# Editing a minibinder against UPF0253 protein VF_0662

Target, UPF0253 protein VF_0662: MKVYDCCDKVRELYSLIGSGDQGYIPQAITCAVKTLNDIAADEALPKEARERAAFAAANLLISDFEDK

Starting binder: SNEVTLEELVNIFAVTAEMVRDPKKAQEALRLLKGLEIKIAAEARREGLPREIGELARKVTELAEKYIKERDEEIFKRLVEYADRLTKLVRAQ

This is the structural model for those sequences.
């Protein structure tokens, strides 16, 4: 999945949040985590970028998006 | 796929573990490692994978906490070695 494609999916799912349906929020967060992981795992990228991506992904993973 | 995999969890964990070397980020990195360790152990157990996976994640977290307190570079070297073993073990599954 390309980063741009993930951003479109996140935008689409967030627009549905305004409709009161919260059942799909974990899918948008999962998409973001997977994109950030692709950045963190890419040894061709600068170390600082990889660390920032891992830090963001880790924060999403331990947040409350998993309740229920 | 539509779910975060164990390999993805472990990769994020391994990169986060190395961030403890930065004193400005060390405490937050440790907090993240403790949470990620639990998720890694739980997912490995759910998939019926070797208990060593959770044990290695626990060891990395313990070494990270010890490194923050002592700042001994030999401890950090061991942390990296255990994180690499964990990553390789998960990839082999």
């Amino acid at each position: 999945m390309k980063v741009y494609d993930c951003c479109d999916k996140v935008r689409e799912l967030y627009s549905l949040i305004g409709s009161g349906d919260q059942g799909y929020i974990p899918q948008a967060i999962t998409c973001a985590v997977k994109t950030l992981n692709d950045i963190a795992a890419d040894e061709a990228l600068p170390k600082e970028a990889r660390e920032r991506a891992a830090f963001a992904a880790a924060n999403l993973l331990i947040s409350d998006f998993e309740d229920k | 796929s539509n779910e975060v995999t164990l390999e993805e969890l472990v990769n994020i964990f391994a990169v986060t573990a190395e961030m403890v070397r930065d004193p400005k980020k060390a405490q937050e990195a440790l907090r993240l490692l403790k949470g990620l360790e639990i998720k890694i152990a739980a997912e490995a157990r759910r998939e019926g994978l070797p208990r060593e996976i959770g044990e290695l994640a626990r060891k990395v977290t313990e070494l990270a906490e010890k490194y923050i307190k002592e700042r001994d570079e030999e401890i950090f070297k061991r942390l990296v070695e255990y994180a690499d073993r964990l990553t390789k073990l998960v990839r082999a599954q």

Every structure and binding outcome here is a computed prediction, not a measurement.

## 1. V4I/L32M/L36I

Binder V4, in the N-terminal loop, touches target V33 and L61. On helix 2, L32 nestles among target F55, A58, N59 and I62, while L36 meets L61 and I62. Does V4I/L32M/L36I enhance binding?

Prediction: No, it reduces binding, so the starting binder remains the working design. I4 adds target T30 and M32 keeps leucine's partners, but I36 trades I62 for A58, and binder K39 also loses I62. These hydrophobic swaps may fit less snugly, though none is tested alone.

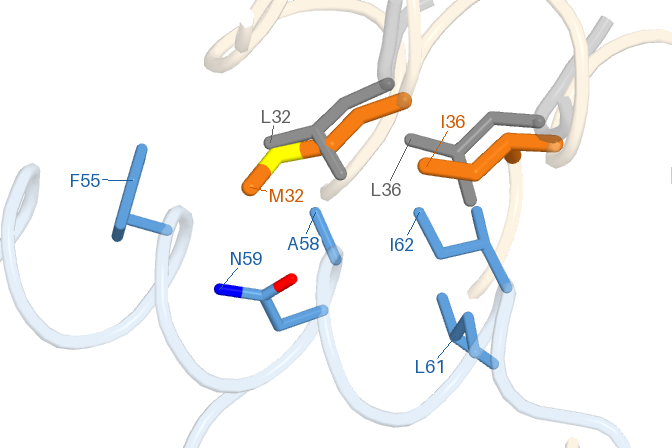
L32M and L36I beside target F55, A58, L61 and I62, with old side chains gray, new ones orange and target residues blue. Dashes in these pictures mark polar contacts in a single prediction; the text follows the consensus of the predictions, so the two can differ.

## 2. N2Q/L32R

Binder N2, in the loop, only grazes target T30 and K34, whereas L32 sits in the patch around F55 and I62. Does N2Q/L32R render the binder less effective?

Prediction: Yes, far less effective. The mutant finds no reliable binding position. Forcing a long, charged arginine into a mostly nonpolar patch is the likelier cause.

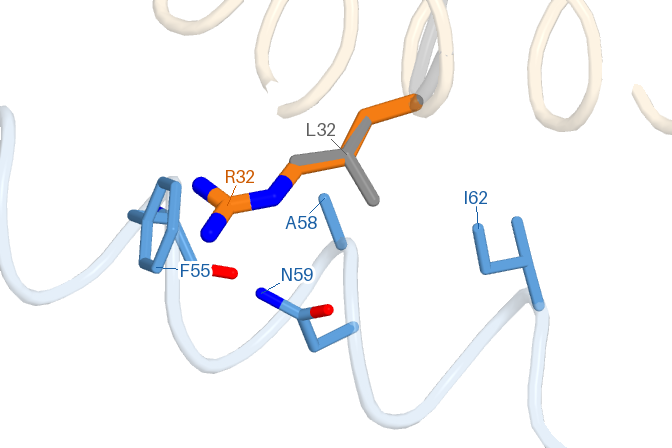
L32R overlaid on the working design's pose, near target F55, A58, N59 and I62.

## 3. A29V/R45K

Binder A29 and R45, both on helix 2, make no lasting contact with the target. Is this mutant worth synthesizing if the goal is tighter binding?

Prediction: Yes, it should bind far better, and it becomes the working design. V29 reaches target F55, while K45 stays clear. Binder T16 gains a hydrogen bond to the target's A54 backbone, and binder E18 forms a salt bridge with K47, albeit near the like-charged E51. Binder V4 and I12 lose target L61, and K39 loses its hydrogen bond there. Valine's extra bulk against the aromatic ring plausibly drives the gain, although the edits are not separated.

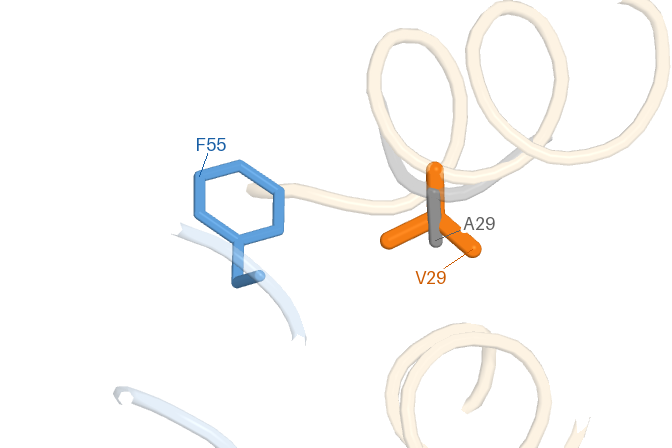
A29V beside target F55.

## 4. I12P/E28I

Binder I12, on helix 1, rests against target N37, A57 and A58, and E28, on helix 2, against F55. Would you expect I12P/E28I to help the binder engage the target?

Prediction: No, it should greatly hinder engagement. P12 shifts to target A54, A57 and L61. I28 still meets F55, but binder V29 no longer does. Proline lacks the backbone NH that a helix needs, so it may distort helix 1.

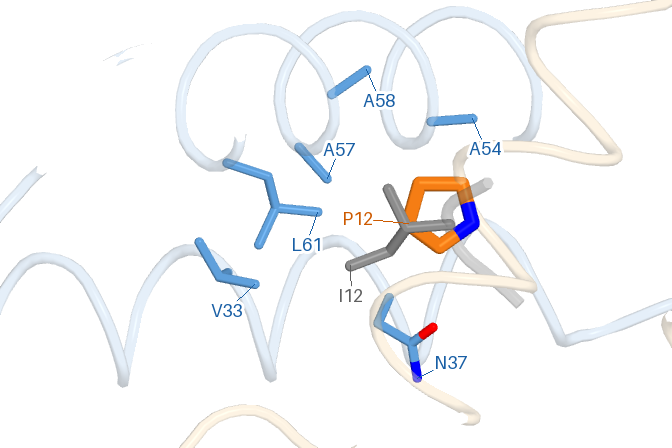
I12P among target N37, A54, A57, A58 and L61.

## 5. N2E/L9E/L36V

Binder N2 now lies against target T30. L9, on helix 1, touches target L61, and L36 touches L61 and I62. How does N2E/L9E/L36V alter recognition of the target?

Prediction: Recognition improves, and this mutant becomes the working design. E2 only brushes target T30 and K34, E9 keeps L61, and V36 meets A58 and L61. Binder V4 and I12 both regain L61. The smaller valine may let the helices settle closer, but the contacts do not show which edit helps.

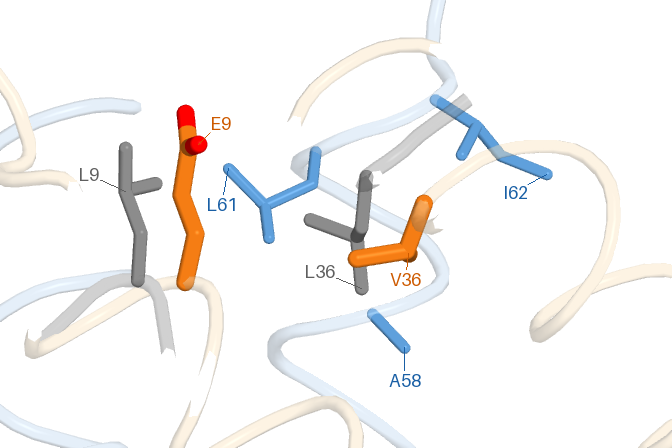
L36V and L9E near target A58, L61 and I62.

## 6. E8L/N11W

On helix 1, binder E8 forms a salt bridge with target K34 and touches N37. N11 hydrogen-bonds to N37 and touches A41. Does E8L/N11W enhance binding?

Prediction: No, it sharply reduces binding, leaving no dependable model of the complex. Leucine cannot pair with lysine's charge, and tryptophan is probably too bulky to replace asparagine at this polar edge.

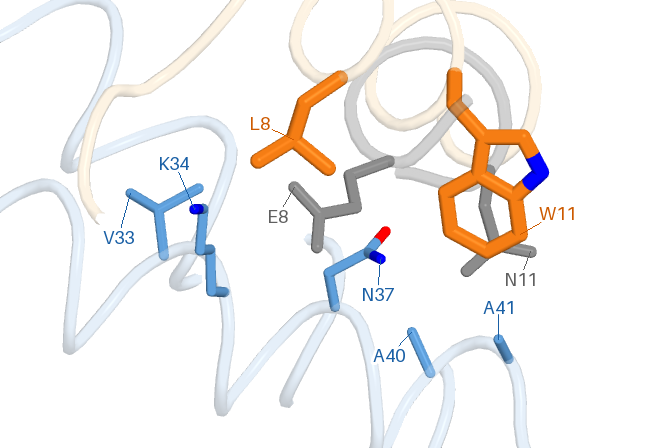
N11W and E8L near target K34, N37 and A41.

## 7. E3D/V15D/M19N

Binder E3, in the loop, makes a backbone hydrogen bond with target K34. On helix 1, V15 touches target E51 and A54, and M19 touches E51 and F55. Does E3D/V15D/M19N make the binder less effective?

Prediction: Yes, much less effective, and its placement becomes uncertain. D15 would bring a negative charge close to target E51, while N19 would offer F55 little nonpolar surface. Either could account for the loss.

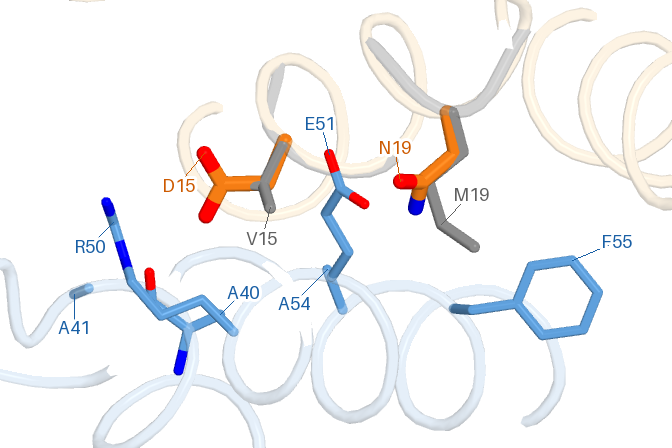
V15D and M19N overlaid on the working design's pose, near target E51, A54 and F55.

## 8. V4I/T5R/R31I

Binder V4 contacts target T30, V33 and L61, and its loop neighbour T5 skims K34. R31, on helix 2, hydrogen-bonds to target N59. Is V4I/T5R/R31I worth making for tighter binding?

Prediction: Probably not; binding looks about the same, and the working design stays. I4 additionally reaches target F65, R5 puts a positive charge near K34, and I31 leaves the interface. Gains and losses may cancel, or each may be minor.

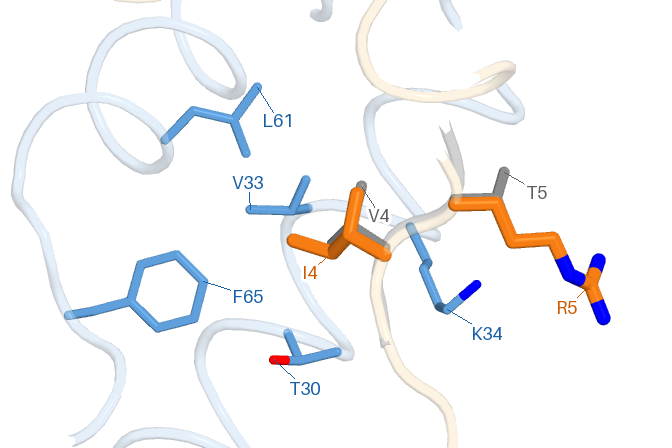
V4I and T5R near target T30, V33, K34, L61 and F65.

## 9. E3W/T16D/L32M

Binder E3 bonds through its backbone to target K34, T16 on helix 1 bonds to the A54 backbone, and L32 fills the patch by F55. Would you expect E3W/T16D/L32M to help engagement?

Prediction: No, it should hinder engagement severely, and no convincing complex emerges. Aspartate cannot donate a hydrogen bond as threonine's hydroxyl does, and its charge would be costly to bury. The other edits may contribute too.

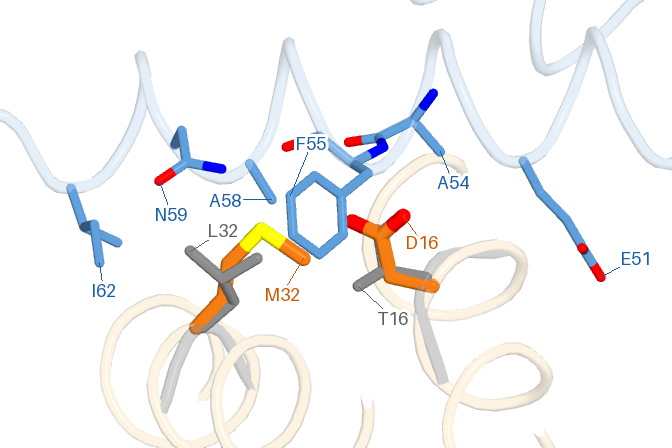
L32M and T16D overlaid on the working design's pose, near target A54, F55, A58 and I62.

## 10. T5H/R31F/L32E

Binder T5 lies just within reach of target K34, R31 bonds to N59, and L32 contacts F55, A58, N59 and I62. How does T5H/R31F/L32E alter recognition?

Prediction: Recognition worsens greatly, with no well-defined binding mode. Positions 5 and 31 change together without net harm in mutant 8, so suspicion falls on burying glutamate at 32.

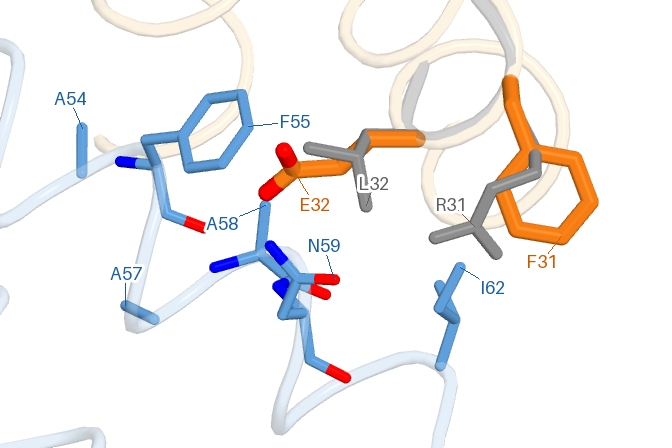
L32E and R31F overlaid on the working design's pose, near target F55, A58, N59 and I62.

## 11. E2V/I12V/K39R

Binder E2 grazes target T30 and K34, and I12 sits among N37, A57, A58 and L61. K39, on helix 2, leans on L61. Does E2V/I12V/K39R enhance binding?

Prediction: No, it reduces binding. V2 gains contacts including a backbone hydrogen bond with target D64. R39 forms a salt bridge with D64, touches F65 and bonds to the L61 backbone. V12 keeps isoleucine's partners, but binder E3 moves its bond from K34 to T30, and V4 loses T30 and L61. The shifted loop or the smaller side chain at 12 may outweigh the additions.

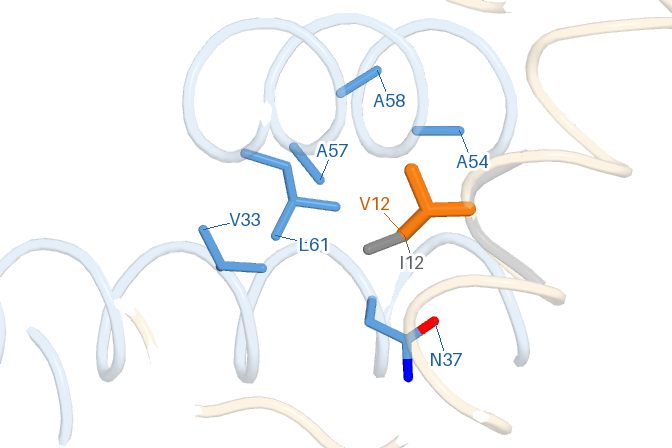
I12V among target N37, A57, A58 and L61.

## 12. E2R/V4I/L32Q

Binder E2 sits at the fringe near target T30 and K34, V4 touches T30, V33 and L61, and L32 lies between F55 and I62. Does E2R/V4I/L32Q render the binder less effective?

Prediction: Yes, far less effective. R2 stays peripheral and I4 loses target T30. Q32 hydrogen-bonds to target N59 and the F55 backbone but gives up I62, while binder R31 loses its bond to N59. The new polar bonds seem a poor exchange for leucine's nonpolar fit.

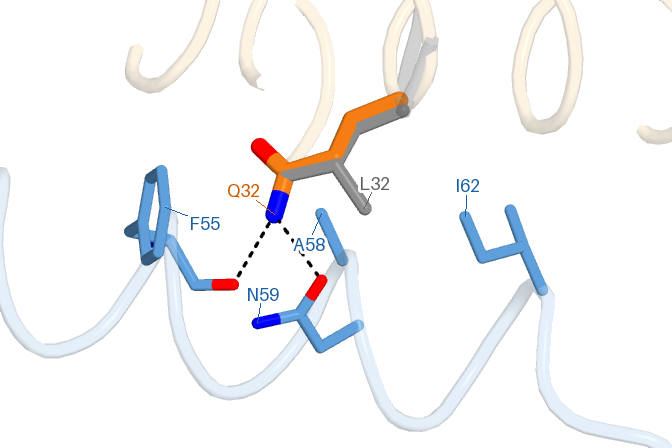
L32Q among target F55, A58, N59 and I62.

## 13. S1V/N11S

Binder S1, at the loop's tip, has no stable target contact. N11 bonds to target N37 and touches A41. Is S1V/N11S worth synthesizing for tighter binding?

Prediction: No, it probably binds worse. V1 picks up target T30 and C31, and S11 keeps the N37 bond but falls short of A41. Binder V4 also loses L61. Contacts at a flexible terminus may not repay these losses.

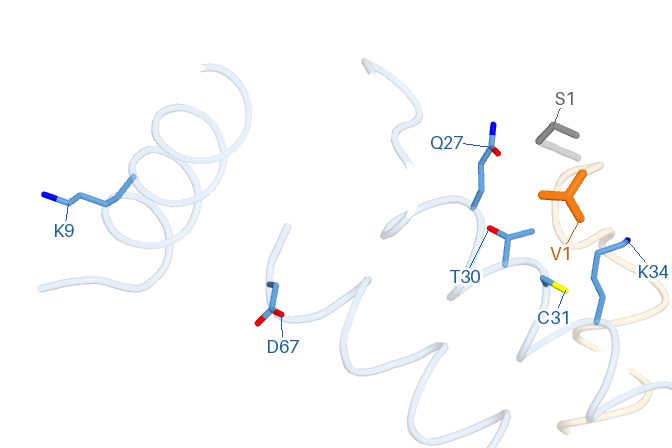
S1V near target Q27, T30, C31 and K34.

## 14. E3Q/V29G/L32I

Binder E3 makes its backbone bond with target K34, while V29 and L32 both press against F55, with L32 also reaching I62. Would you expect E3Q/V29G/L32I to help engagement?

Prediction: No, it should hinder engagement considerably. Q3 preserves the bond, but G29 loses target F55, I32 loses I62, and binder V36 loses L61. Glycine removes a side chain and tends to destabilise helices, while isoleucine branches differently from leucine, so both may loosen helix 2's fit.

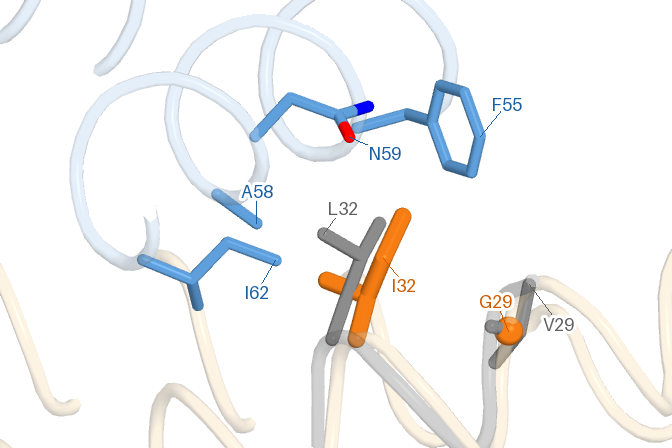
L32I and V29G near target F55, A58, N59 and I62.

## 15. E8H/I12N

Binder E8 pairs with target K34, and I12, one helical turn along, covers N37, A57, A58 and L61. How does E8H/I12N alter recognition?

Prediction: Recognition deteriorates badly, and the binder cannot be placed with confidence. Histidine lacks the negative charge that complements K34, and asparagine puts a polar group on a largely nonpolar surface. Both probably hurt.

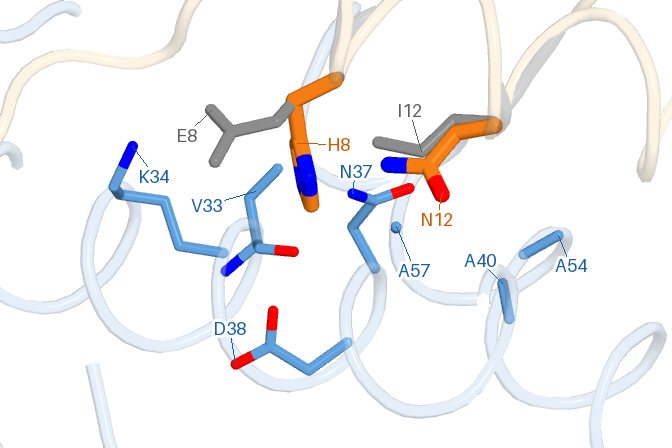
I12N and E8H overlaid on the working design's pose, near target K34, N37, A54 and A57.

## 16. S1T/E3V

Binder S1 holds no steady contact, and E3 bonds to target K34 through its backbone. Does S1T/E3V enhance binding?

Prediction: No, binding is essentially unaltered, so the working design stands. T1 just brushes target Q27, and V3 keeps the K34 bond, which apparently does not need glutamate's side chain.

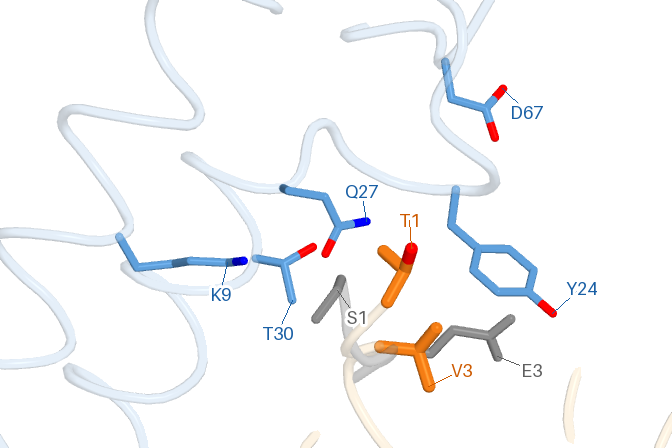
E3V and S1T near target Y24, Q27, T30 and D67.

## The final design

The best design is mutant 5, carrying N2E/L9E/A29V/L36V/R45K. It has a confidently modelled interface and is predicted to bind far better than the starting binder.

Final sequence: SEEVTLEEEVNIFAVTAEMVRDPKKAQEVLRLLKGVEIKIAAEAKREGLPREIGELARKVTELAEKYIKERDEEIFKRLVEYADRLTKLVRAQ

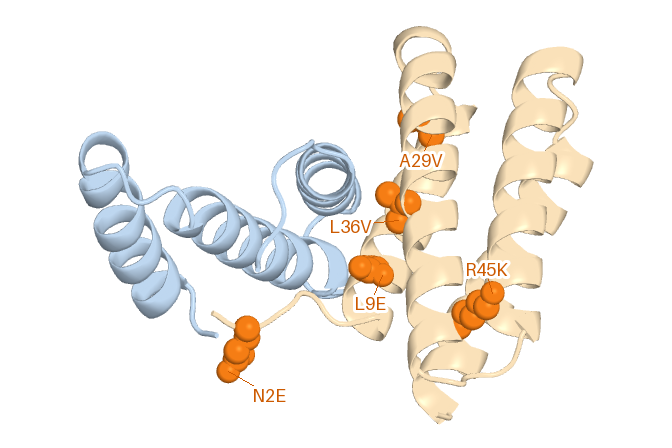
The final complex, with the target pale blue, the binder pale orange and side chains that differ from the start as orange spheres.

## What this target wants

The predictions favor well-fitted nonpolar side chains over target F55, A57, A58, L61 and I62. Binder I12 and L32 appear central: every mutant replacing either fares worse, even with a similar residue, though always alongside other edits. V29 and M19 cover target F55, V15 covers A54, and V4 and V36 flank L61.

Around this core, the models favor an acidic residue at binder position 8 for target K34, asparagine at 11 for N37 and A41, and a hydrogen-bond donor such as threonine at 16 for the A54 backbone. Binder positions 1, 3, 5 and 31 accept some substitutions, and position 9 accepts glutamate.

The predictions argue against charged or polar residues at binder positions 12, 15 and 32, aspartate at 16, proline at 12 and glycine at 29. Extra contacts at the rim bring no predicted benefit when the existing fit suffers.